Replacing residues in a nanobody against the pai 1 protein of Companilactobacillus

The target is protease synthase and sporulation negative regulatory protein pai 1 from Companilactobacillus, and the sequence shown may be only one domain of it. The binder is a nanobody, a single antibody domain that touches its target mainly through three loops, CDR1, CDR2 and CDR3. Residues are numbered sequentially along each chain as shown.

Target sequence: MENIIECKVSDVKELSEMSIKTFSETFAKDNTEKNMKEFLDGSYNVSALERELKDENSKFYFLIHDGDKAGYLKINLESNLVDLENILEIERIYLLKDYQNHGLGKSLMNYAQNMALDLHKDGICLGVWENNFKAQRFYARQGFKKVGAHDFNLGDSRQTDYTLLKKFAK

Starting nanobody: QVQLQESGGGLVQAGGSLRLSCAASGTSISEYDPGWYRQAPGKEREFVATIVRKGRLQYADSVKGRFTISRDNAKNTVYLQMNSLKPEDTAVYYCAVKVLGSLPLYYWGQGTQVTVSS

Backbone model:
């Protein structure tokens, strides 16, 4: 039995723990301990997440599978990733390792897409790190297309984040 | 490389005001969510203020109504106006920009000390 529930500010500690665990499971082997610490300390501490939970533009959701929190979703009602108006952004979509490959990622994606349709959005967008090949394949299967890229520095290494967009039919 | 340089810190009496500046180089701050953070001795770095998507302003509850964040894109600079300062505002203040997209990456400045005397 799966269910998707909105996170409240009172859930911030659990959201922090989920965010840290899912991010670490996804990226730790591809990054130094220093880089991982910078990622986690900047964005996933309780103070940072509380700010995001109070932001009317940001919504967080837990995925519940058989009574367990299996992952989470963060959406933004307005996005800066694309030079288009009225596009919903999926900023974070993650599953715990033990719950991957059970169709639950598609469940979160469908929830976000249905929300975008209910809000009369023209499309949905997201970013994906160039080395996150599993996520890239998943998004391609969901109909997302690459529409941009931006580079950033991670220590001495130059990295690229791809911008993906799925426009809805008019 | 993105570099952020804070200025404007110092010693001020309680009730006083300071204006912090953060000059950015190596990128345009219009591409990011700029913000201010602070760290008091023995405490974790905490959020103070940010300008988020579409120019909306956010503040920590402890500074709301007293601090104002702003930016000047032409000067590639972000500001923090701090009014009605209290001794508990004493900290090193850091400018940061959050990289938009899939990774939770920040570029940080070196910090500027603010000391509020009673």

No laboratory measurement stands behind what follows: the structures came from a prediction model, and that model's own scoring of the interface decided how each replacement was judged.

The modelled site on the target has two characters. One part is greasy and aromatic, with F23, F27 and F39 on helices and W129, F152 and L154 on strands. Around it lies a polar and charged rim that includes R51, D55, N80, D83, H150 and D161. In the starting design, CDR3 of the nanobody covered the greasy part, with L103 against F23, F27, F39, W129 and F152, and L105 against F39 and F152. CDR2 lay along the rim, where R53 and R56 faced acidic target residues. Each mutant below was made from the best design so far, which at the outset was the starting nanobody.

The first mutant carried S102T, in CDR3. For the binder carrying S102T, association with the target was predicted to be disfavored relative to the best design so far. S102 had packed on the target's G127 and V128 and hydrogen-bonded to D161 and to the backbone of W129. The model could not place T102 with confidence. Threonine keeps the hydroxyl but adds a methyl group, and the likely trouble is a lack of room for it. S102 was kept.

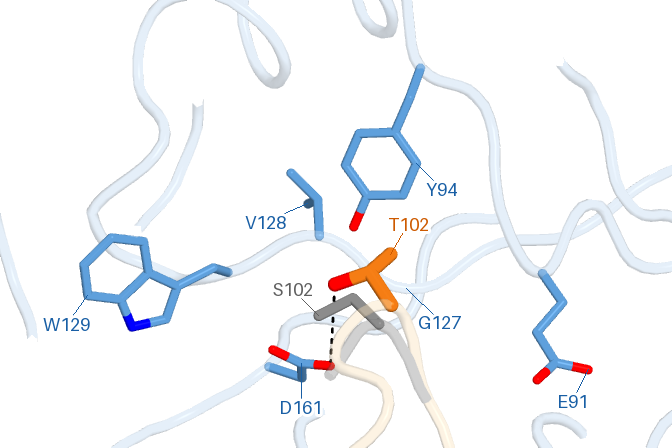
Close-up of S102T, with the old side chain gray, the new one orange, and target residues E91, Y94, G127, V128, W129 and D161 blue. Throughout, dashed lines are the polar contacts of just the one model drawn; the text counts only contacts that most of the models share.

The next mutant carried G101A, one position earlier in CDR3. The thing to know about G101A is that it was predicted to weaken the interaction with the target. G101 had only grazed L81, E91 and D161 of the target, and A101 grazed D161 alone. Such slight contacts do not explain the result. Alanine is less flexible than glycine, which may have mattered in this loop. G101 stayed.

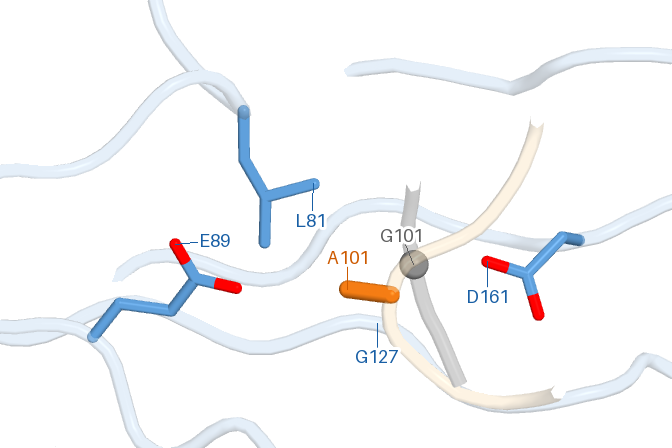
Close-up of G101A with target residues L81, E89, G127 and D161.

V52W came next, in CDR2. Our calculations indicated that V52W was neutral toward complex formation with the target. V52 had hardly met R51, whereas W52 packed on N80 of the target. Nearby, the binder's D33 gained a hydrogen bond to N80, and R53 gained a salt bridge with D83 and a hydrogen bond to the backbone of N80. Against this, R53 lost its salt bridge with E89, and Q58 lost a hydrogen bond to D55. The gains and losses perhaps offset one another. V52 was retained.

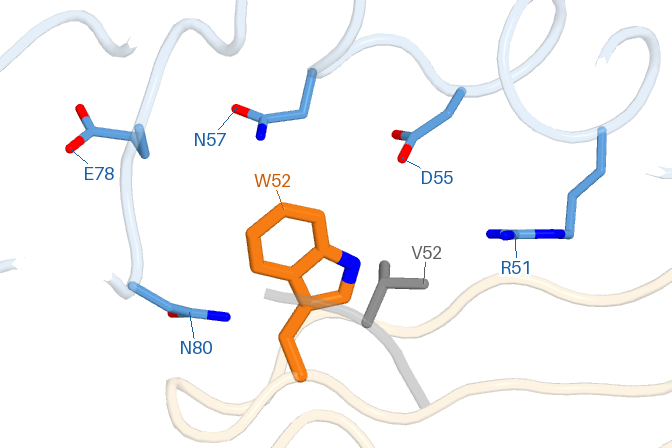
Close-up of V52W with target residues R51, D55, N57, E78 and N80.

The following mutant carried L105Q, in CDR3. In the presence of L105Q, predicted binding to the target appeared greatly diminished. L105 had packed on F39 and F152, and the model gave Q105 no position it could be sure of. Glutamine is polar, so it probably made a poor substitute for leucine against two phenylalanines. L105 remained.

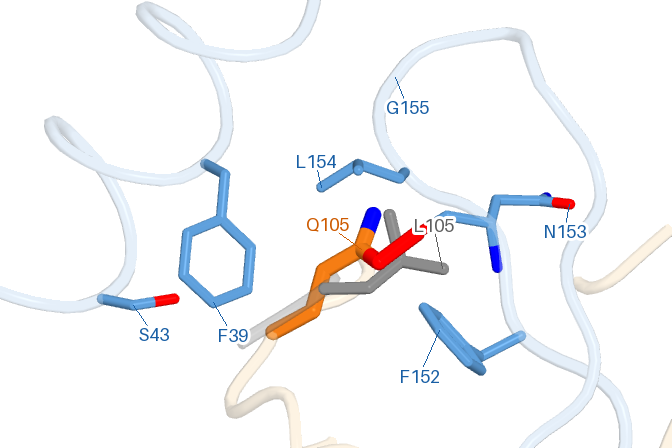
Close-up of L105Q with target residues F39, S43, F152, N153, L154 and G155.

V99Y was then tried, near the start of CDR3. Taken alone, the V99Y variant was predicted to bind the target more tightly than the best design so far. V99 had packed only on F152. Y99 packed on H150, F152 and D161, and hydrogen-bonded to H150 and D161. Some contacts were given up, among them the hydrogen bond from S102 to the backbone of W129. The larger aromatic side chain probably helped by covering more of the target. Y99 was carried forward into a new best design.

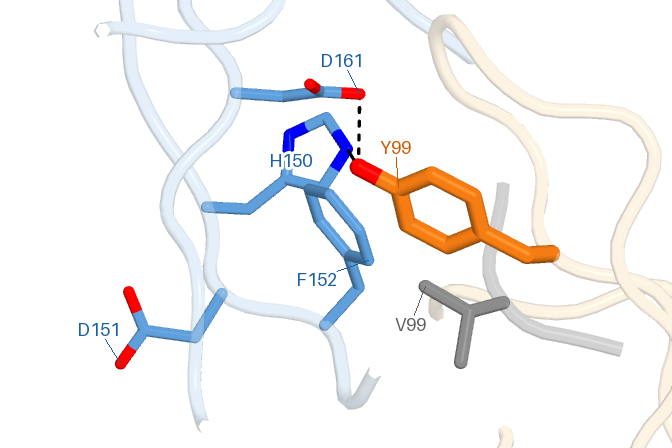
Close-up of V99Y with target residues H150, D151, F152 and D161.

The same position was tested again with Y99E. Y99E against the best design so far, on predicted binding: advantage to the best design so far. E99 kept a hydrogen bond to H150 and packed on F152, but it no longer met D161 or packed on H150. S102 regained its bond to the backbone of W129, which was evidently not enough. Glutamate has no ring and brings a negative charge near the acidic D161, a plausible reason for the loss. Y99 was kept.

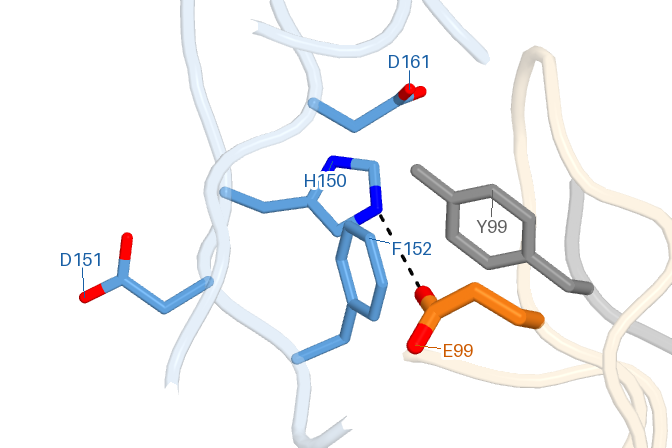
Close-up of Y99E with target residues H150, D151, F152 and D161.

The next mutant joined two replacements, R56G/Y99F, one in CDR2 and one in CDR3. For the binder carrying R56G/Y99F, association with the target was predicted to be on par with the best design so far. R56 had formed salt bridges with D55 and E78 and packed on N57, and G56 made no steady contact with the target. F99 lost the tyrosine's hydrogen bonds but still packed on H150, F152 and D161. The pair was tolerated together, though the separate effects cannot be read from it. Neither replacement was carried forward.

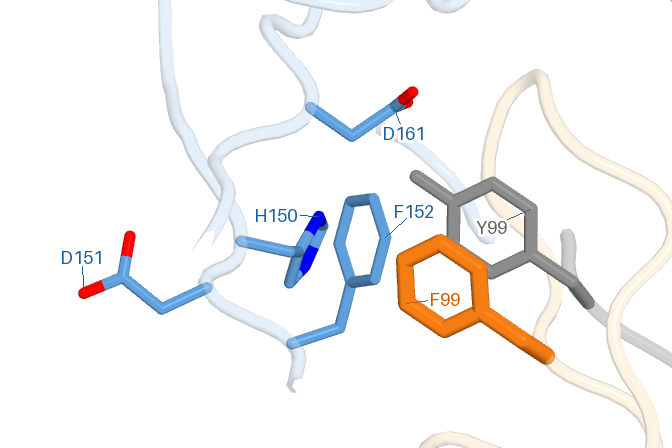
Close-up of Y99F, from the R56G/Y99F mutant, with target residues H150, D151, F152 and D161.

R53Y followed, in CDR2. The thing to know about R53Y is that it was predicted to leave the interaction with the target alone. R53 had made salt bridges with E89 and E91 and packed on N76, E78 and S79. Y53 packed on N57 and E78 instead. The tyrosine's packing may have made up for the lost charge pairing. R53 was retained.

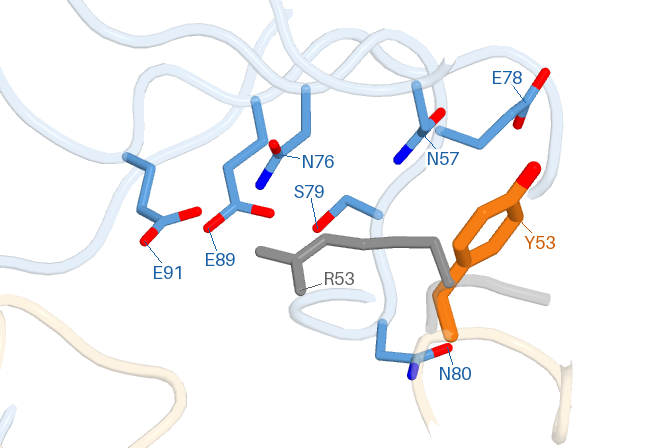
Close-up of R53Y with target residues N57, N76, E78, S79, N80, E89 and E91.

Y107R was made at the far end of CDR3. Our calculations indicated that Y107R disfavored complex formation with the target. Y107 had packed on N153 and hydrogen-bonded to its backbone, while R107 came only marginally near E38 and N153. The binder's Q1 newly packed on N153, but Y99 lost its hydrogen bond to D161. The simplest inference is that the arginine did not replace the tyrosine's hold on N153. Y107 stayed.

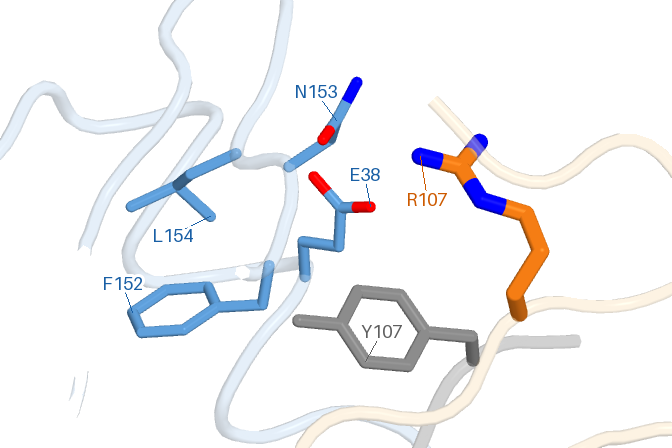
Close-up of Y107R with target residues E38, F152, N153 and L154.

Y99W returned to position 99. In the presence of Y99W, predicted binding to the target appeared unaffected. W99 packed on the same three residues as Y99, namely H150, F152 and D161, but without the hydrogen bonds to H150 and D161. The shared aromatic packing probably accounts for much of the similarity. Y99 was kept.

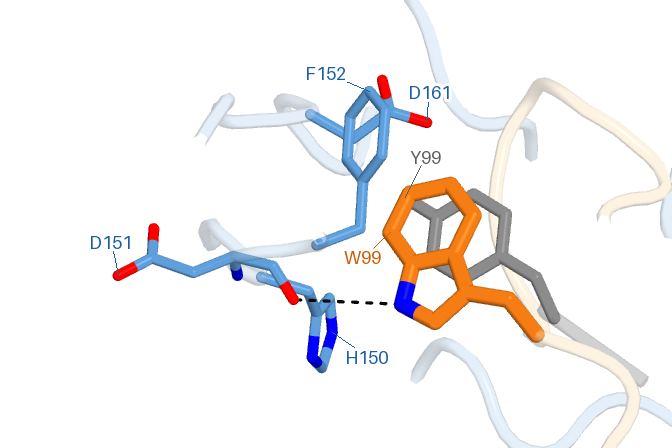
Close-up of Y99W with target residues H150, D151, F152 and D161.

L105P put proline where L105 had packed on F39 and F152. Taken alone, the L105P variant was predicted to bind the target far less tightly than the best design so far. P105 had no steady contact with the target, and contacts were lost as far away as CDR2, where T50 no longer packed on R51. Proline restricts the backbone, which may have kept the loop from its former shape. L105 remained.

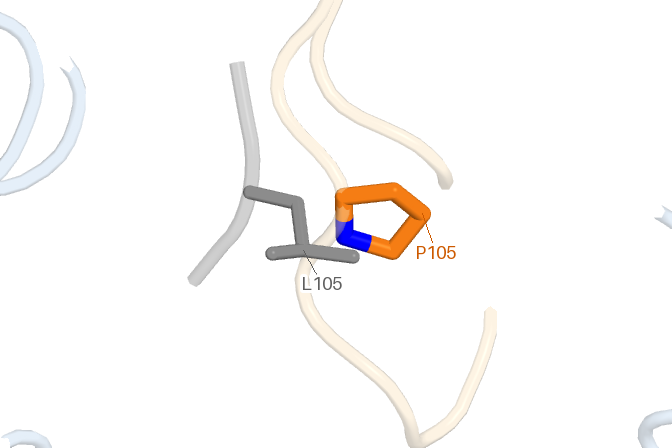
Close-up of L105P, with the old binder laid onto the new pose and no target residue close enough to be drawn.

The next mutant carried Y99F/L105Y, both in CDR3. Y99F/L105Y against the best design so far, on predicted binding: a tie. F99 kept the packing on H150, F152 and D161 without the hydrogen bonds. Y105 packed on F39 and L154, where L105 had packed on F39 and F152. Tyrosine is largely aromatic, so it could plausibly still serve a greasy surface, but the pair does not show what either replacement did alone. Neither was carried forward.

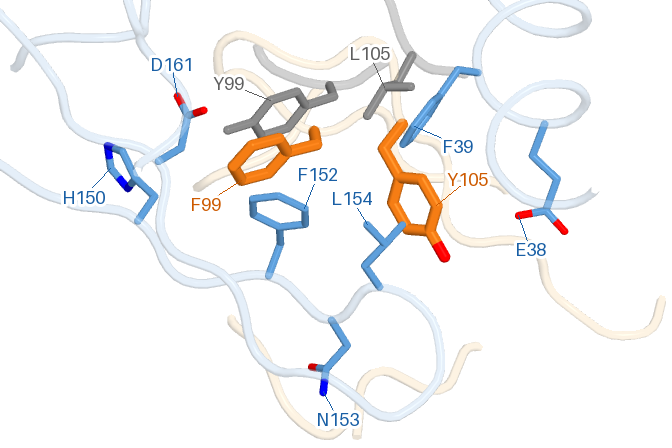
Close-up of Y99F/L105Y with target residues E38, F39, H150, F152, N153, L154 and D161.

V52T revisited CDR2. For the binder carrying V52T, association with the target was predicted to be favored over the best design so far. T52 itself only skimmed N80, much as V52 had only skimmed R51 and D55. The changes lay beside it: R53 gained a salt bridge with D83 and a hydrogen bond to the backbone of N80, and K54 gained one to the backbone of V82. T50 lost its packing on R51. The new polar contacts may have helped, but V52W had brought the same two gains at R53 without a predicted benefit, so they are not a full explanation. T52 joined Y99 in the best design so far.

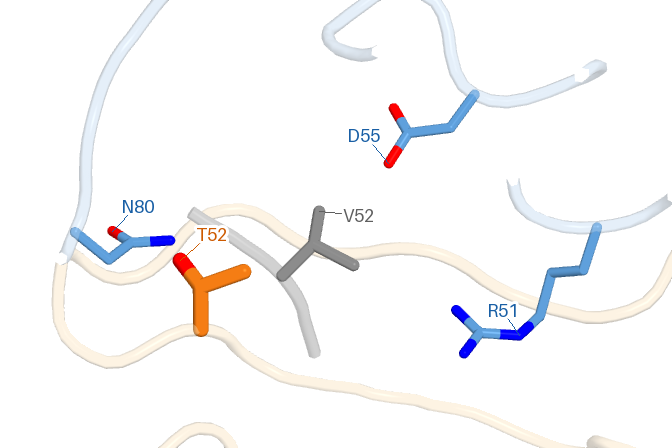
Close-up of V52T with target residues R51, D55 and N80.

L103F/Y106L changed two CDR3 residues at once. The thing to know about L103F/Y106L is that it was predicted to strengthen the interaction with the target. L103 had packed on F23, F27 and F152, and F103 packed on F27, D30, N31, W129, F152 and L154. Y106 had hydrogen-bonded to R51, whereas L106 packed on F39 and G42. In CDR1, T27 and E31 gained hydrogen bonds to N153 and H150, while K98 lost its salt bridge with E52. More nonpolar surface against a greasy site is a likely benefit, though the two replacements cannot be credited separately. Both were carried forward.

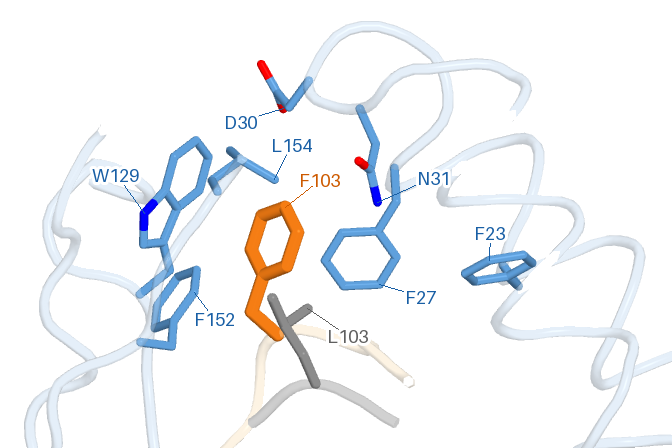
Close-up of L103F, from the L103F/Y106L mutant, with target residues F23, F27, D30, N31, W129, F152 and L154.

F103W enlarged the new aromatic residue. Our calculations indicated that F103W disfavored complex formation with the target. W103 packed on the same six target residues as F103, so the contacts do not explain the result. Tryptophan is bulkier, and the space may have suited phenylalanine better. F103 was kept.

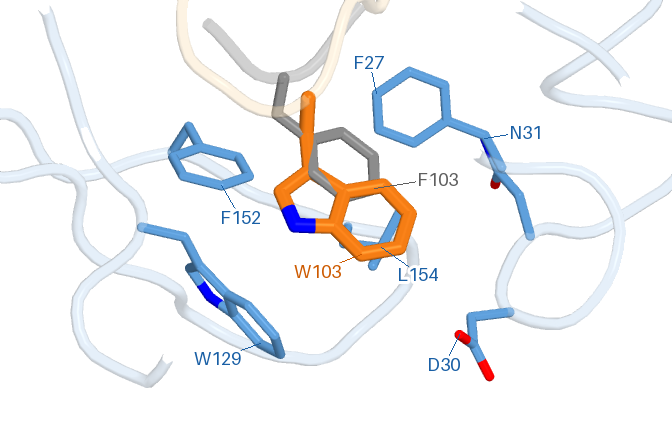
Close-up of F103W with target residues F27, D30, N31, W129, F152 and L154.

D33E/F103L combined a CDR1 replacement with a return to leucine at 103. In the presence of D33E/F103L, predicted binding to the target appeared greatly diminished. D33 had hydrogen-bonded to N80, and E33 made no steady contact. L103 kept F27, F152 and L154 but lost D30, N31 and W129. Lost contacts at both positions may have contributed, and their shares cannot be separated. Neither replacement was kept.

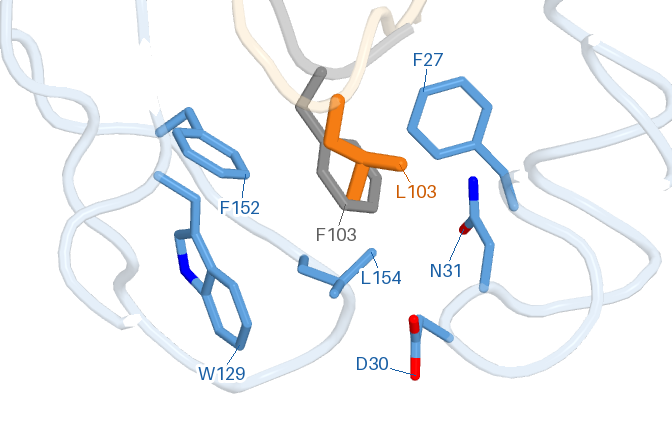
Close-up of F103L, from the D33E/F103L mutant, with target residues F27, D30, N31, W129, F152 and L154.

The best design overall was therefore the one carrying V52T, V99Y, L103F and Y106L, and it was predicted to bind far better than the starting nanobody.

Final nanobody: QVQLQESGGGLVQAGGSLRLSCAASGTSISEYDPGWYRQAPGKEREFVATITRKGRLQYADSVKGRFTISRDNAKNTVYLQMNSLKPEDTAVYYCAVKYLGSFPLLYWGQGTQVTVSS

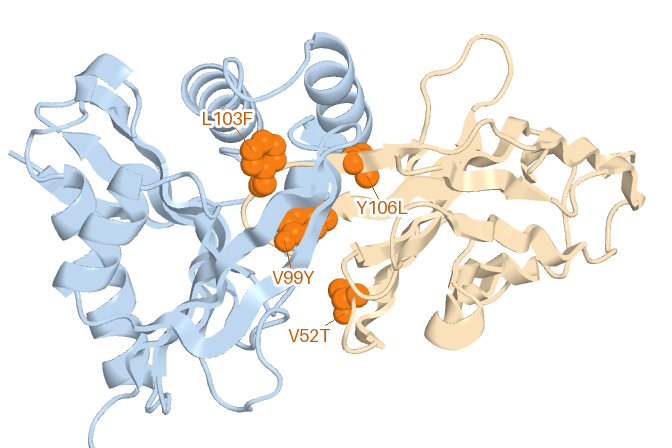
The whole final complex, with the target pale blue, the binder pale orange, and the side chains that differ from the start shown as orange spheres.

What the predictions favor for this target is a CDR3 that fills the greasy site, held at its edges by polar contacts. At position 105 they favor leucine against F39, F152 and L154; glutamine and proline were both strongly disfavored, and tyrosine was tolerated only alongside Y99F. At 103 they favor phenylalanine over tryptophan, while the case against leucine is less certain because it was always judged with a second change. L106 rests on a paired result too. At 99 they favor a large aromatic residue beside H150, F152 and D161: tyrosine surpassed valine and glutamate, and tryptophan matched it.

Around this core, the predictions favor keeping the small S102 near W129 and D161, G101 beside it, and Y107 on N153. Along the rim, threonine at 52 was favored for reasons only partly visible, and R53 could become tyrosine without predicted cost. D33, which reaches N80, is better left alone until it is tested by itself. The changes to avoid are polar or backbone-restricting residues at 105, a negative charge at 99, and added bulk at 102.